Target, a DUF2087 domain-containing protein from Collinsella (possibly a single domain of it): MDELIDFKKRFLKNGELVSIPKKESYKRIMLLWAVSFFELNTSYTELQVNRVLSQLYPDYAVLRRYLVDYGFLLRDERGLKYEVNRDVHGIES

Starting antibody Fv: VH: QITLKESGPTLVKPTQTLTLTCTFSGFSLSELRVAVSWIRQPPGKALEWLASIYSEIAPRYNPSLKSRLTVTKDTSKNQVVLTMTNMDPVDTATYYCAREKLNYFEYWGQGTLVTVSS VL: DIQMTQSPSSLSTSVGDRVTITCRASQDIDKGLAWYQQKPGKAPKLLIYDANTLQSGVASRFSGSGSGTDFTFTISSLQPEDVATYFCQQLLSRTRTFGQGTKLEIK

Predicted structure:
Amino acid sequence: MDELIDFKKRFLKNGELVSIPKKESYKRIMLLWAVSFFELNTSYTELQVNRVLSQLYPDYAVLRRYLVDYGFLLRDERGLKYEVNRDVHGIES
Amino acid sequence: QITLKESGPTLVKPTQTLTLTCTFSGFSLSELRVAVSWIRQPPGKALEWLASIYSEIAPRYNPSLKSRLTVTKDTSKNQVVLTMTNMDPVDTATYYCAREKLNYFEYWGQGTLVTVSS
Amino acid sequence: DIQMTQSPSSLSTSVGDRVTITCRASQDIDKGLAWYQQKPGKAPKLLIYDANTLQSGVASRFSGSGSGTDFTFTISSLQPEDVATYFCQQLLSRTRTFGQGTKLEIK
């Protein structure tokens, strides 16, 4: 919780991301924050994913790539549908 | 059931400030994934988006009108307030509030006609 | 801002006819387009989003197609209750913009 507050202070302005953190710990907190804007148990097209992310950061394609690569969003084999990864979204055992 | 309803004055004099309230039910602006938006339509003309307000993200405004617009919210009352300064007869229109999701407007209020004249 | 241009501006056809309305975006918007129906004296109603996806509860005679800059809205068989003005909207940019509308009437 304190780390999320610190992330928001450093990297957000008016609720929008101003830059992607270089430090991996901040980067993972950024991705946890970004994925919270997606509804659980919901299928999204790539265009819909882009609409959500473009509200958070102008280079939404970079943000989408990070979310998929770090496992926060799951993309099907054909790249047609996305959904929140419940296991990573709740990285608390 | 999701509903929205606009309320406020129907007649405003030039130079005055318009204040409209959108009261909604069936959802909350504490949800990160939705917005409440204001759209207007001059009689017989196209729709014009004015503003959108979110839970945590800063409000968005139509760039051509940004200096005249302010949108605020009271999440506990399920209300959003639009303020538009320096009204002119060209601002005569029906004003709608709507729930926005994924940049499109799913649910609309019935609209309120605001006439700007001396 | 992305400008949306509709054609025709008005259209008069007969019940049962196929209706086609087009919308052109000033730049590539992929499939980020919505269509609305507005009956006289009422608020707009969402019919189609993402160019070709019908909103829940919308009659199957309505359809949409296209991507990029050119989009088509179709009513396969016009019904009397379809008399309305139809608007497109782009879904890509932060500035939401609408087409000027197409007024549909029955002969």

Numbering is sequential along each chain. Antibody residues are marked HC (heavy chain) or LC (light chain), and unmarked residues belong to the target.

The site was largely helical, taking in Ser36, Phe37 and the stretch from Leu47 to Leu56, with loop residues such as Asn14, Glu16, Phe38 and Glu39 alongside. At the start, CDR-H1 lay against Ser36 to Glu39, CDR-H2 reached Phe37, Gln55 and the Asn14 loop, and CDR-H3 met the light chain around Gln48 and Arg51.

All structures and binding outcomes here were predicted by a computer model of the interface, and none was measured. Each design was made from, and compared with, the best one so far, called the template.

## Design 1: HC L102I + LC L91F

In CDR-H3, HC Leu102 rested against Gln48 and hydrogen-bonded to Arg51 through its backbone, while LC Leu91 in CDR-L3 lay against Arg51. The double mutant ranked far lower, and the template was kept. No reliable binding pose emerged. A β-branched residue or a larger ring may have disturbed the fit around Arg51, but the two effects could not be separated.

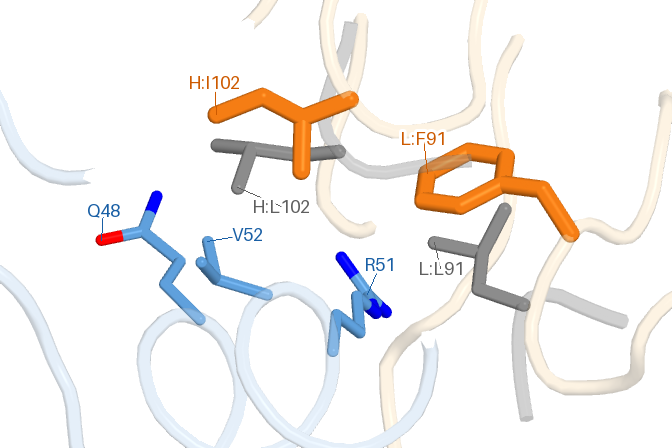
HC L102I + LC L91F, with old side chains in gray, new ones in orange, and target Gln48, Arg51 and Val52 in blue. Throughout, dashed lines are the polar contacts of just the one model drawn; only those that persist from model to model count as bonds in the text.

## Design 2: HC R60S

HC Arg60 in CDR-H2 formed a salt bridge with Glu16 and a hydrogen bond to the Gln55 backbone. Predicted affinity was lower with serine. The short side chain made no lasting contact, although HC Tyr54 and HC Asn103 now engaged Gln55. The position probably needed enough length to reach the target.

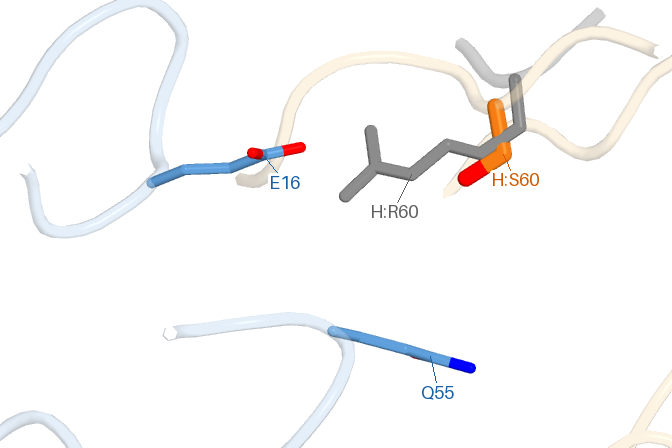
HC R60S with target Glu16 and Gln55.

## Design 3: HC Y54F

This mutation removed the hydroxyl of HC Tyr54, a CDR-H2 residue that only grazed Gln55. The ranking was essentially unchanged, and tyrosine stayed. Phenylalanine grazed Gln55 too, and HC Asn103 gained a hydrogen bond to that residue. The hydroxyl appeared to contribute little in this template.

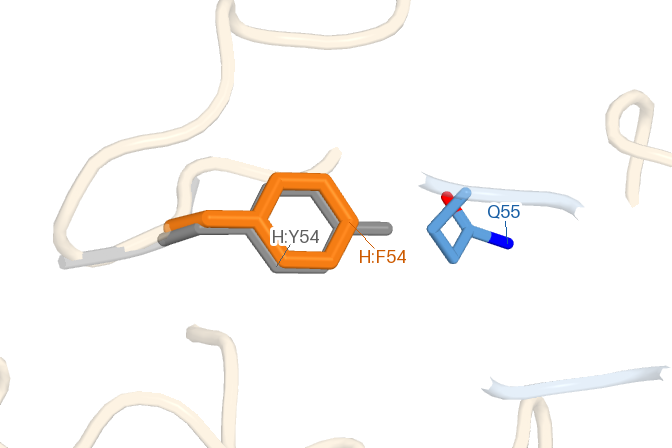
HC Y54F beside target Gln55.

## Design 4: HC L102H

Histidine replaced HC Leu102, which touched Gln48 and made a backbone hydrogen bond to Arg51. The design ranked lower. The backbone bond survived, but the packing against Gln48 was lost, suggesting that the polar imidazole suited this spot less well than a hydrophobic side chain.

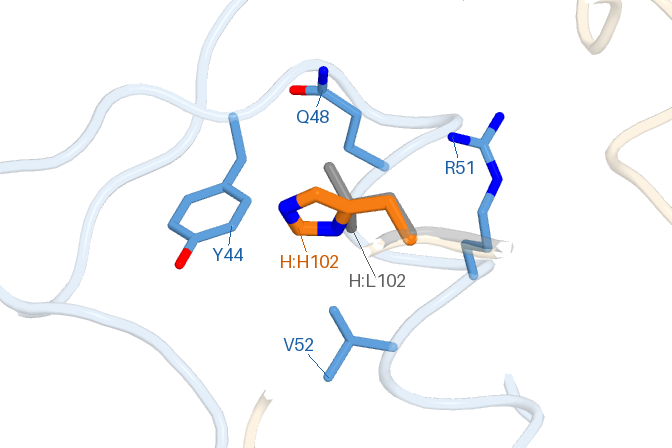
HC L102H among target Tyr44, Gln48, Arg51 and Val52.

## Design 5: HC L32D + R33E + Y104F + LC D50P

In CDR-H1, HC Leu32 touched Ser36 and Phe37, and HC Arg33 lay along Phe37, Phe38 and Glu39. HC Tyr104 in CDR-H3 brushed Arg51, while LC Asp50 in CDR-L2 formed a salt bridge with Arg51 and a hydrogen bond with Gln48.

Predicted affinity was far lower, and the antibody could not be placed with confidence. New negative charges near Glu39 and removal of the partner for Arg51 were both plausible causes, though neither was tested alone.

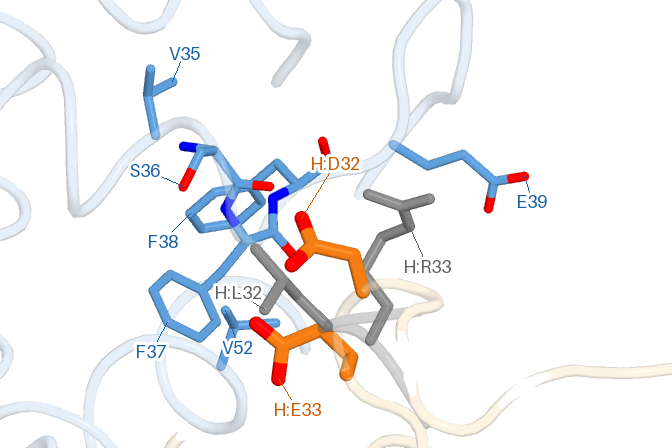
HC R33E + L32D, laid onto the template's pose, near target Ser36, Phe37, Phe38 and Glu39.

## Design 6: HC A58S + Y104R

HC Ala58 in CDR-H2 sat against Asn14, their backbones hydrogen-bonded, and HC Tyr104 had marginal contact with Arg51. The pair ranked about level with the template and was not adopted.

The pose shifted, with HC Ser58 hydrogen-bonding to Ser36 and touching Phe37, while HC Arg104 found no stable partner. CDR-H1 gave up packing against Phe37 and Phe38 for new contacts with Ser36 and Leu40. Gains and losses apparently cancelled.

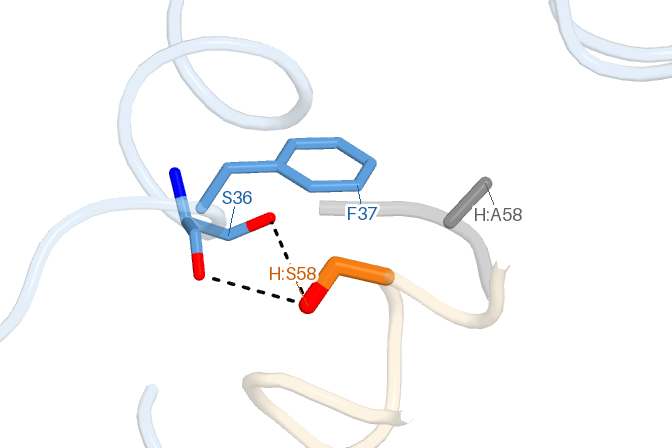
HC A58S with target Ser36 and Phe37, the old antibody laid onto the new pose.

## Design 7: HC E56D + LC G32K

HC Glu56 in CDR-H2 formed a salt bridge with Lys8, and LC Gly32 in CDR-L1 lay just within reach of Leu47 and Arg51. This design ranked far below the template and gave no dependable pose. A lysine beside Arg51 could have brought crowding and charge repulsion, though a cost from the shorter acid could not be excluded.

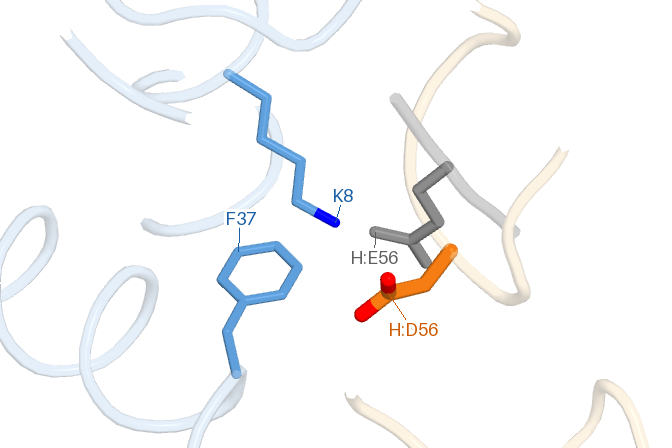
HC E56D with target Lys8 and Phe37.

## Design 8: HC R33L + L102R + LC Y49N + D50T

HC Arg33 covered Phe37 to Glu39, HC Leu102 and LC Asp50 each engaged Gln48 and Arg51, and the framework residue LC Tyr49 skimmed Gln48. The four mutations lowered predicted affinity sharply. The pose was too uncertain to read contacts from, but adding a positive charge near Arg51 while removing its acidic partner was a likely liability.

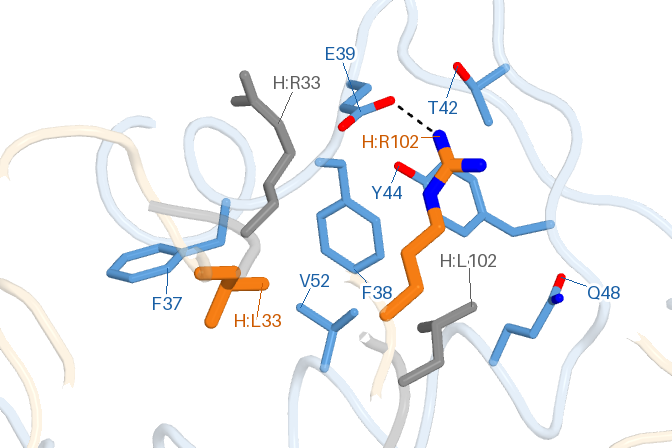
HC R33L + L102R with target residues including Phe37, Glu39, Tyr44 and Gln48.

## Design 9: LC L92H

LC Leu92 in CDR-L3 had no consistent contact with the target. With histidine there, the design ranked far higher and became the template. LC His92 made no consistent contact either, so direct contacts did not explain the gain. An effect on the loop carrying LC Leu91 and LC Arg94 was one possibility.

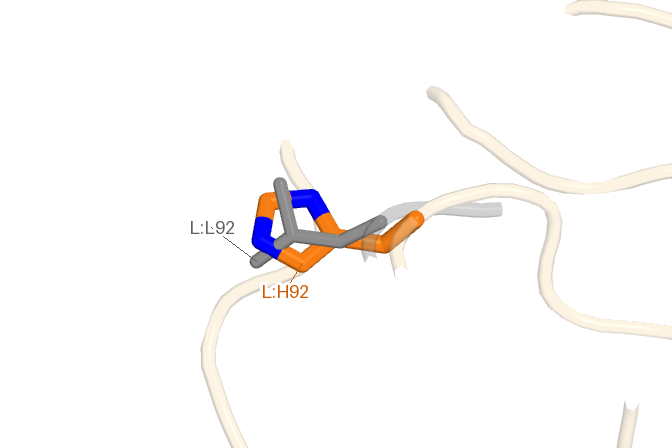
LC L92H, with no target residue close enough to draw.

## Design 10: HC L32G + E56R

HC Leu32 lay against Ser36 and Phe37, and HC Glu56 paired with Lys8. Predicted affinity hardly moved, so the template stood. HC Gly32 kept only faint contact with Phe37, whereas HC Arg56 leaned on that ring and hydrogen-bonded to Ser36 and the Ser93 backbone. HC Ile57 also reached Gly15. These additions may have offset the lost packing and salt bridge.

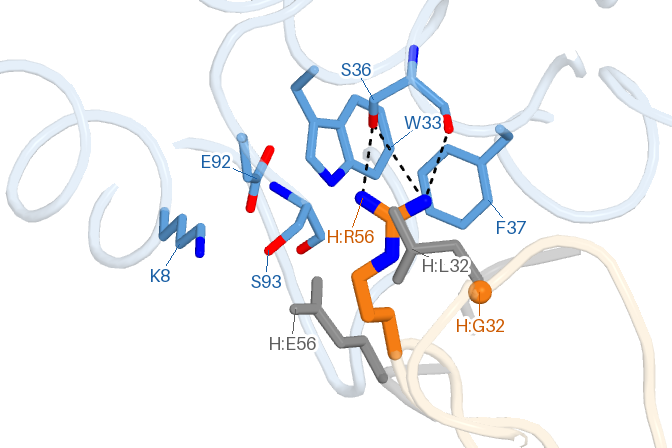
HC E56R + L32G with target residues including Lys8, Ser36, Phe37 and Ser93.

## Design 11: HC R33D + Y54L

In this template, HC Arg33 hydrogen-bonded to the Ser36 backbone as well as covering Phe37 to Glu39, and HC Tyr54 both touched and hydrogen-bonded to Gln55. The mutant ranked much lower, without a credible pose. As in design 5, an acid at HC position 33 may have been repelled by Glu39, although losing the tyrosine could also have mattered.

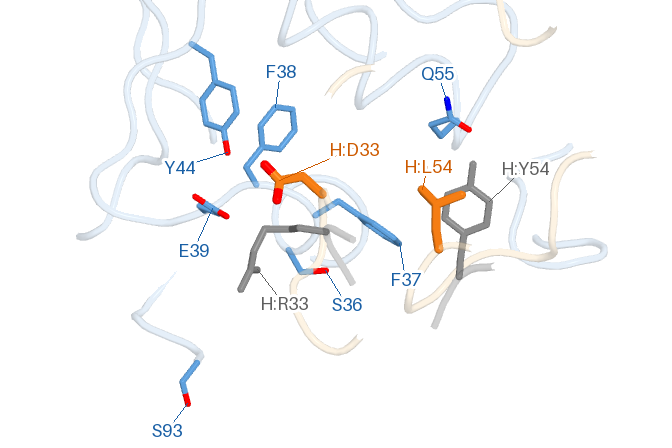
HC R33D + Y54L near target Ser36 to Glu39, Tyr44 and Gln55.

## Design 12: HC E100Y

Tyrosine replaced HC Glu100, a CDR-H3 residue with no persistent target contact. Predicted affinity fell steeply, and the binding pose became uncertain. No lost contact accounted for this. The glutamate may have supported the loop's shape, or the ring may not have fitted.

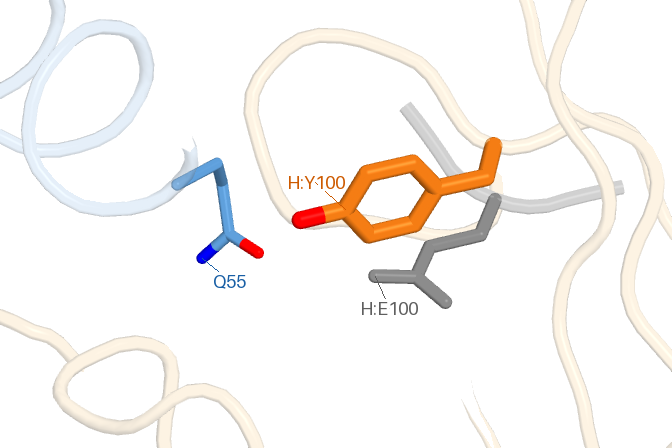
HC E100Y with target Gln55.

## Design 13: HC L32S + A58E + N103F + LC G32D

HC Leu32 contacted Ser36 and Phe37, and HC Ala58 contacted Asn14. HC Asn103 in CDR-H3 rested on Arg51 and hydrogen-bonded to Gln55, while LC Gly32 grazed Leu47 and Arg51. The combination ranked lower.

HC Ser32 bonded to the Ser36 backbone, HC Glu58 kept the Asn14 contacts, HC Phe103 lay across Arg51 and Gln55, and LC Asp32 formed a salt bridge with Arg51. These favorable-looking contacts left the drop unexplained, though partly burying new polar groups may have carried a cost.

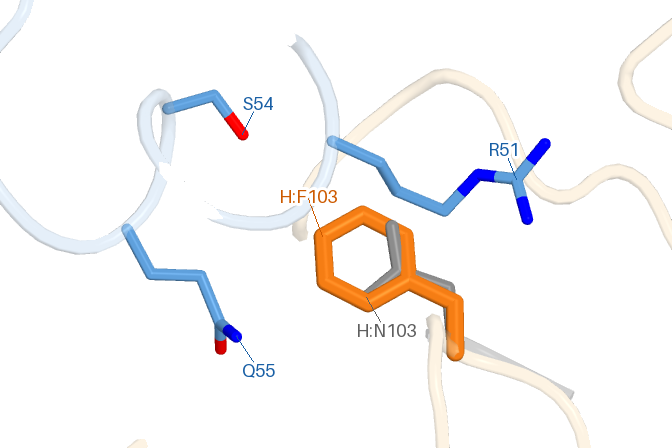
HC N103F with target Arg51, Ser54 and Gln55.

## Design 14: LC R96K

LC Arg96 in CDR-L3 touched Gln55 only lightly. Lysine left the ranking about where it was and was not carried forward. It made no stable contact, and LC Arg94 lost its hydrogen bond to the Ser54 backbone, so neither interaction seemed to count for much.

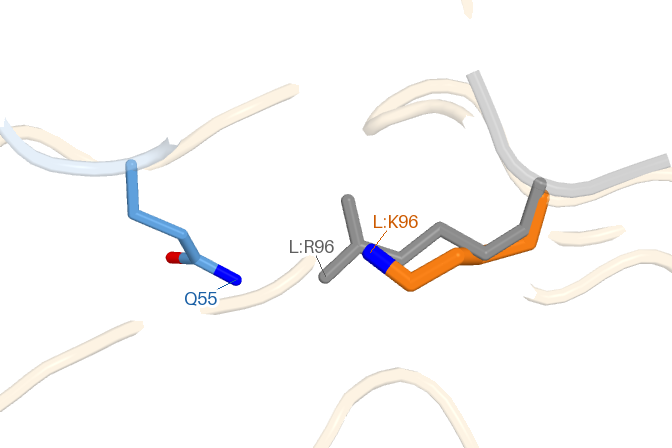
LC R96K near target Gln55.

## Design 15: HC R33Y + E56R

HC Arg33 spanned Ser36 to Glu39, and HC Glu56 held the salt bridge to Lys8. Predicted affinity was about the same, and the template was retained. HC Tyr33 lay against Phe38 and Glu39, while HC Arg56 sat near the like charge of Lys8. Together with design 10, this suggested that the Lys8 salt bridge was dispensable.

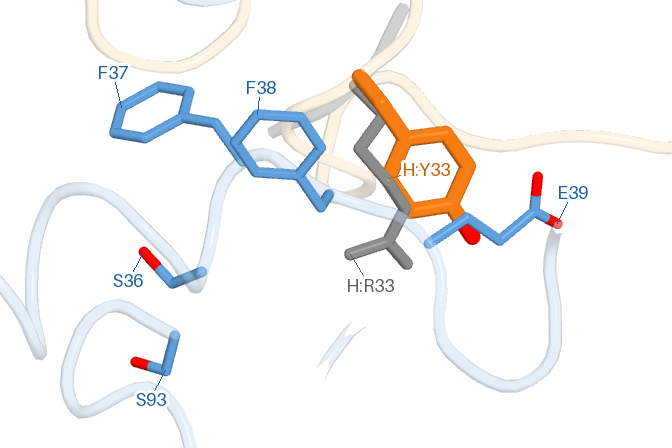
HC R33Y with target Ser36, Phe37, Phe38, Glu39 and Ser93.

## Design 16: HC R33N + I57Y + L102F + N103F

HC Arg33 ran along Ser36 to Glu39, and HC Ile57 in CDR-H2 touched Phe37 and Leu56. HC Leu102 engaged Gln48 and Arg51, and HC Asn103 engaged Arg51 and Gln55. The design ranked higher, and all four mutations entered the template.

HC Asn33 hydrogen-bonded to the Phe37 backbone. HC Tyr57 covered Phe37, Gln55 and Leu56, HC Phe102 settled against Tyr44, Gln48 and Val52, and HC Phe103 lay over Arg51 and Gln55. Nearby, HC Leu32 moved from Ser36 and Phe37 to Glu39, HC Glu56 left Lys8 for Phe37, and LC Asp50 reached Leu47. Broader aromatic packing on the helical face probably outweighed the lost polar bonds, but no single mutation could be credited.

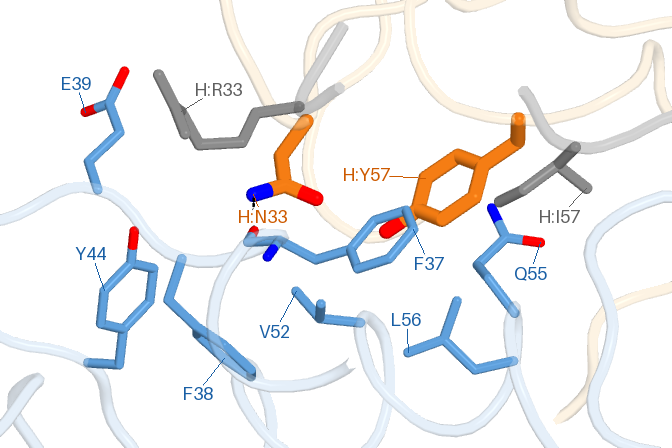
HC I57Y + R33N with target residues including Phe37, Val52, Gln55 and Leu56.

## Design 17: HC R60F + Y104I

HC Arg60 paired with Glu16 and hydrogen-bonded to Gln55, while HC Tyr104 brushed Gln48 and Arg51. Predicted affinity was higher, making this the new template.

HC Phe60 rested against Gln55, and HC Ile104 only skimmed Arg51. HC Tyr54 gained packing against Gln55, while HC Tyr57 and LC Arg94 gained hydrogen bonds to the backbones of Val52 and Gln55, respectively. Unlike the serine of design 2, phenylalanine still reached Gln55, which may have compensated for the lost salt bridge. The share due to HC Y104I was not resolved.

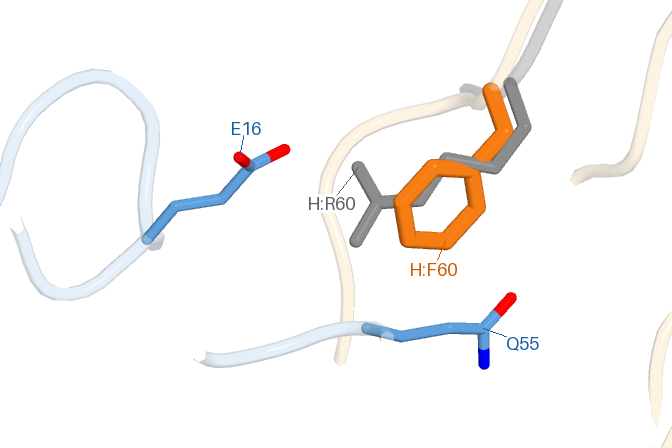
HC R60F with target Glu16 and Gln55.

## Final design

Design 17 was the best overall and ranked far higher than the start. It carried HC R33N + I57Y + R60F + L102F + N103F + Y104I + LC L92H, and its interface was predicted with confidence.

Final sequence: VH: QITLKESGPTLVKPTQTLTLTCTFSGFSLSELNVAVSWIRQPPGKALEWLASIYSEYAPFYNPSLKSRLTVTKDTSKNQVVLTMTNMDPVDTATYYCAREKFFIFEYWGQGTLVTVSS VL: DIQMTQSPSSLSTSVGDRVTITCRASQDIDKGLAWYQQKPGKAPKLLIYDANTLQSGVASRFSGSGSGTDFTFTISSLQPEDVATYFCQQLHSRTRTFGQGTKLEIK

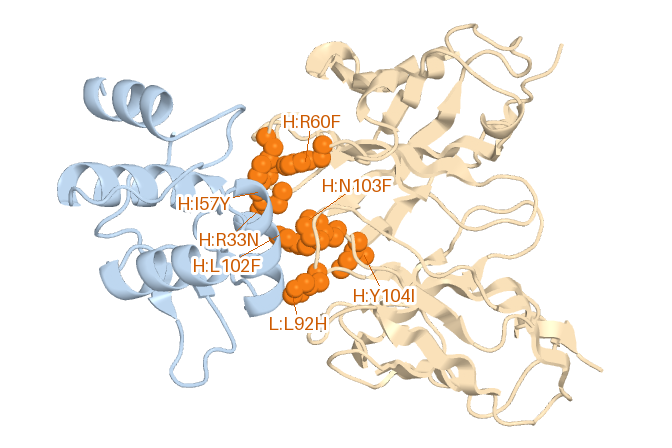
The final complex, with the target in pale blue, the antibody in pale orange, and side chains that differ from the start as orange spheres.

## What the predictions favored

The predictions favored aromatic side chains across the target's helical face: phenylalanine at HC 102 against Tyr44, Gln48 and Val52, phenylalanine at HC 103 over Arg51 and Gln55, and tyrosine at HC 57 against Phe37 and Leu56. HC Tyr54 and HC Phe60 added further packing around Gln55. The new rings arrived in groups, so the evidence supported them as combinations.

The light chain supplied the remaining salt bridges, LC Asp50 to Arg51 and LC Arg94 to Glu16, with LC Leu91 also holding Arg51. Histidine at LC 92 gave a large predicted gain without any steady target contact. HC positions 32, 33 and 56 were more permissive, with arginine, tyrosine and asparagine all accommodated at HC 33.

Single mutations argued against a short side chain such as serine at HC 60, histidine at HC 102, and tyrosine in place of HC Glu100. With less certainty, the combined mutations argued against an acid at HC 33 near Glu39, added positive charge at HC 102 or LC 32 beside Arg51, and loss of LC Asp50.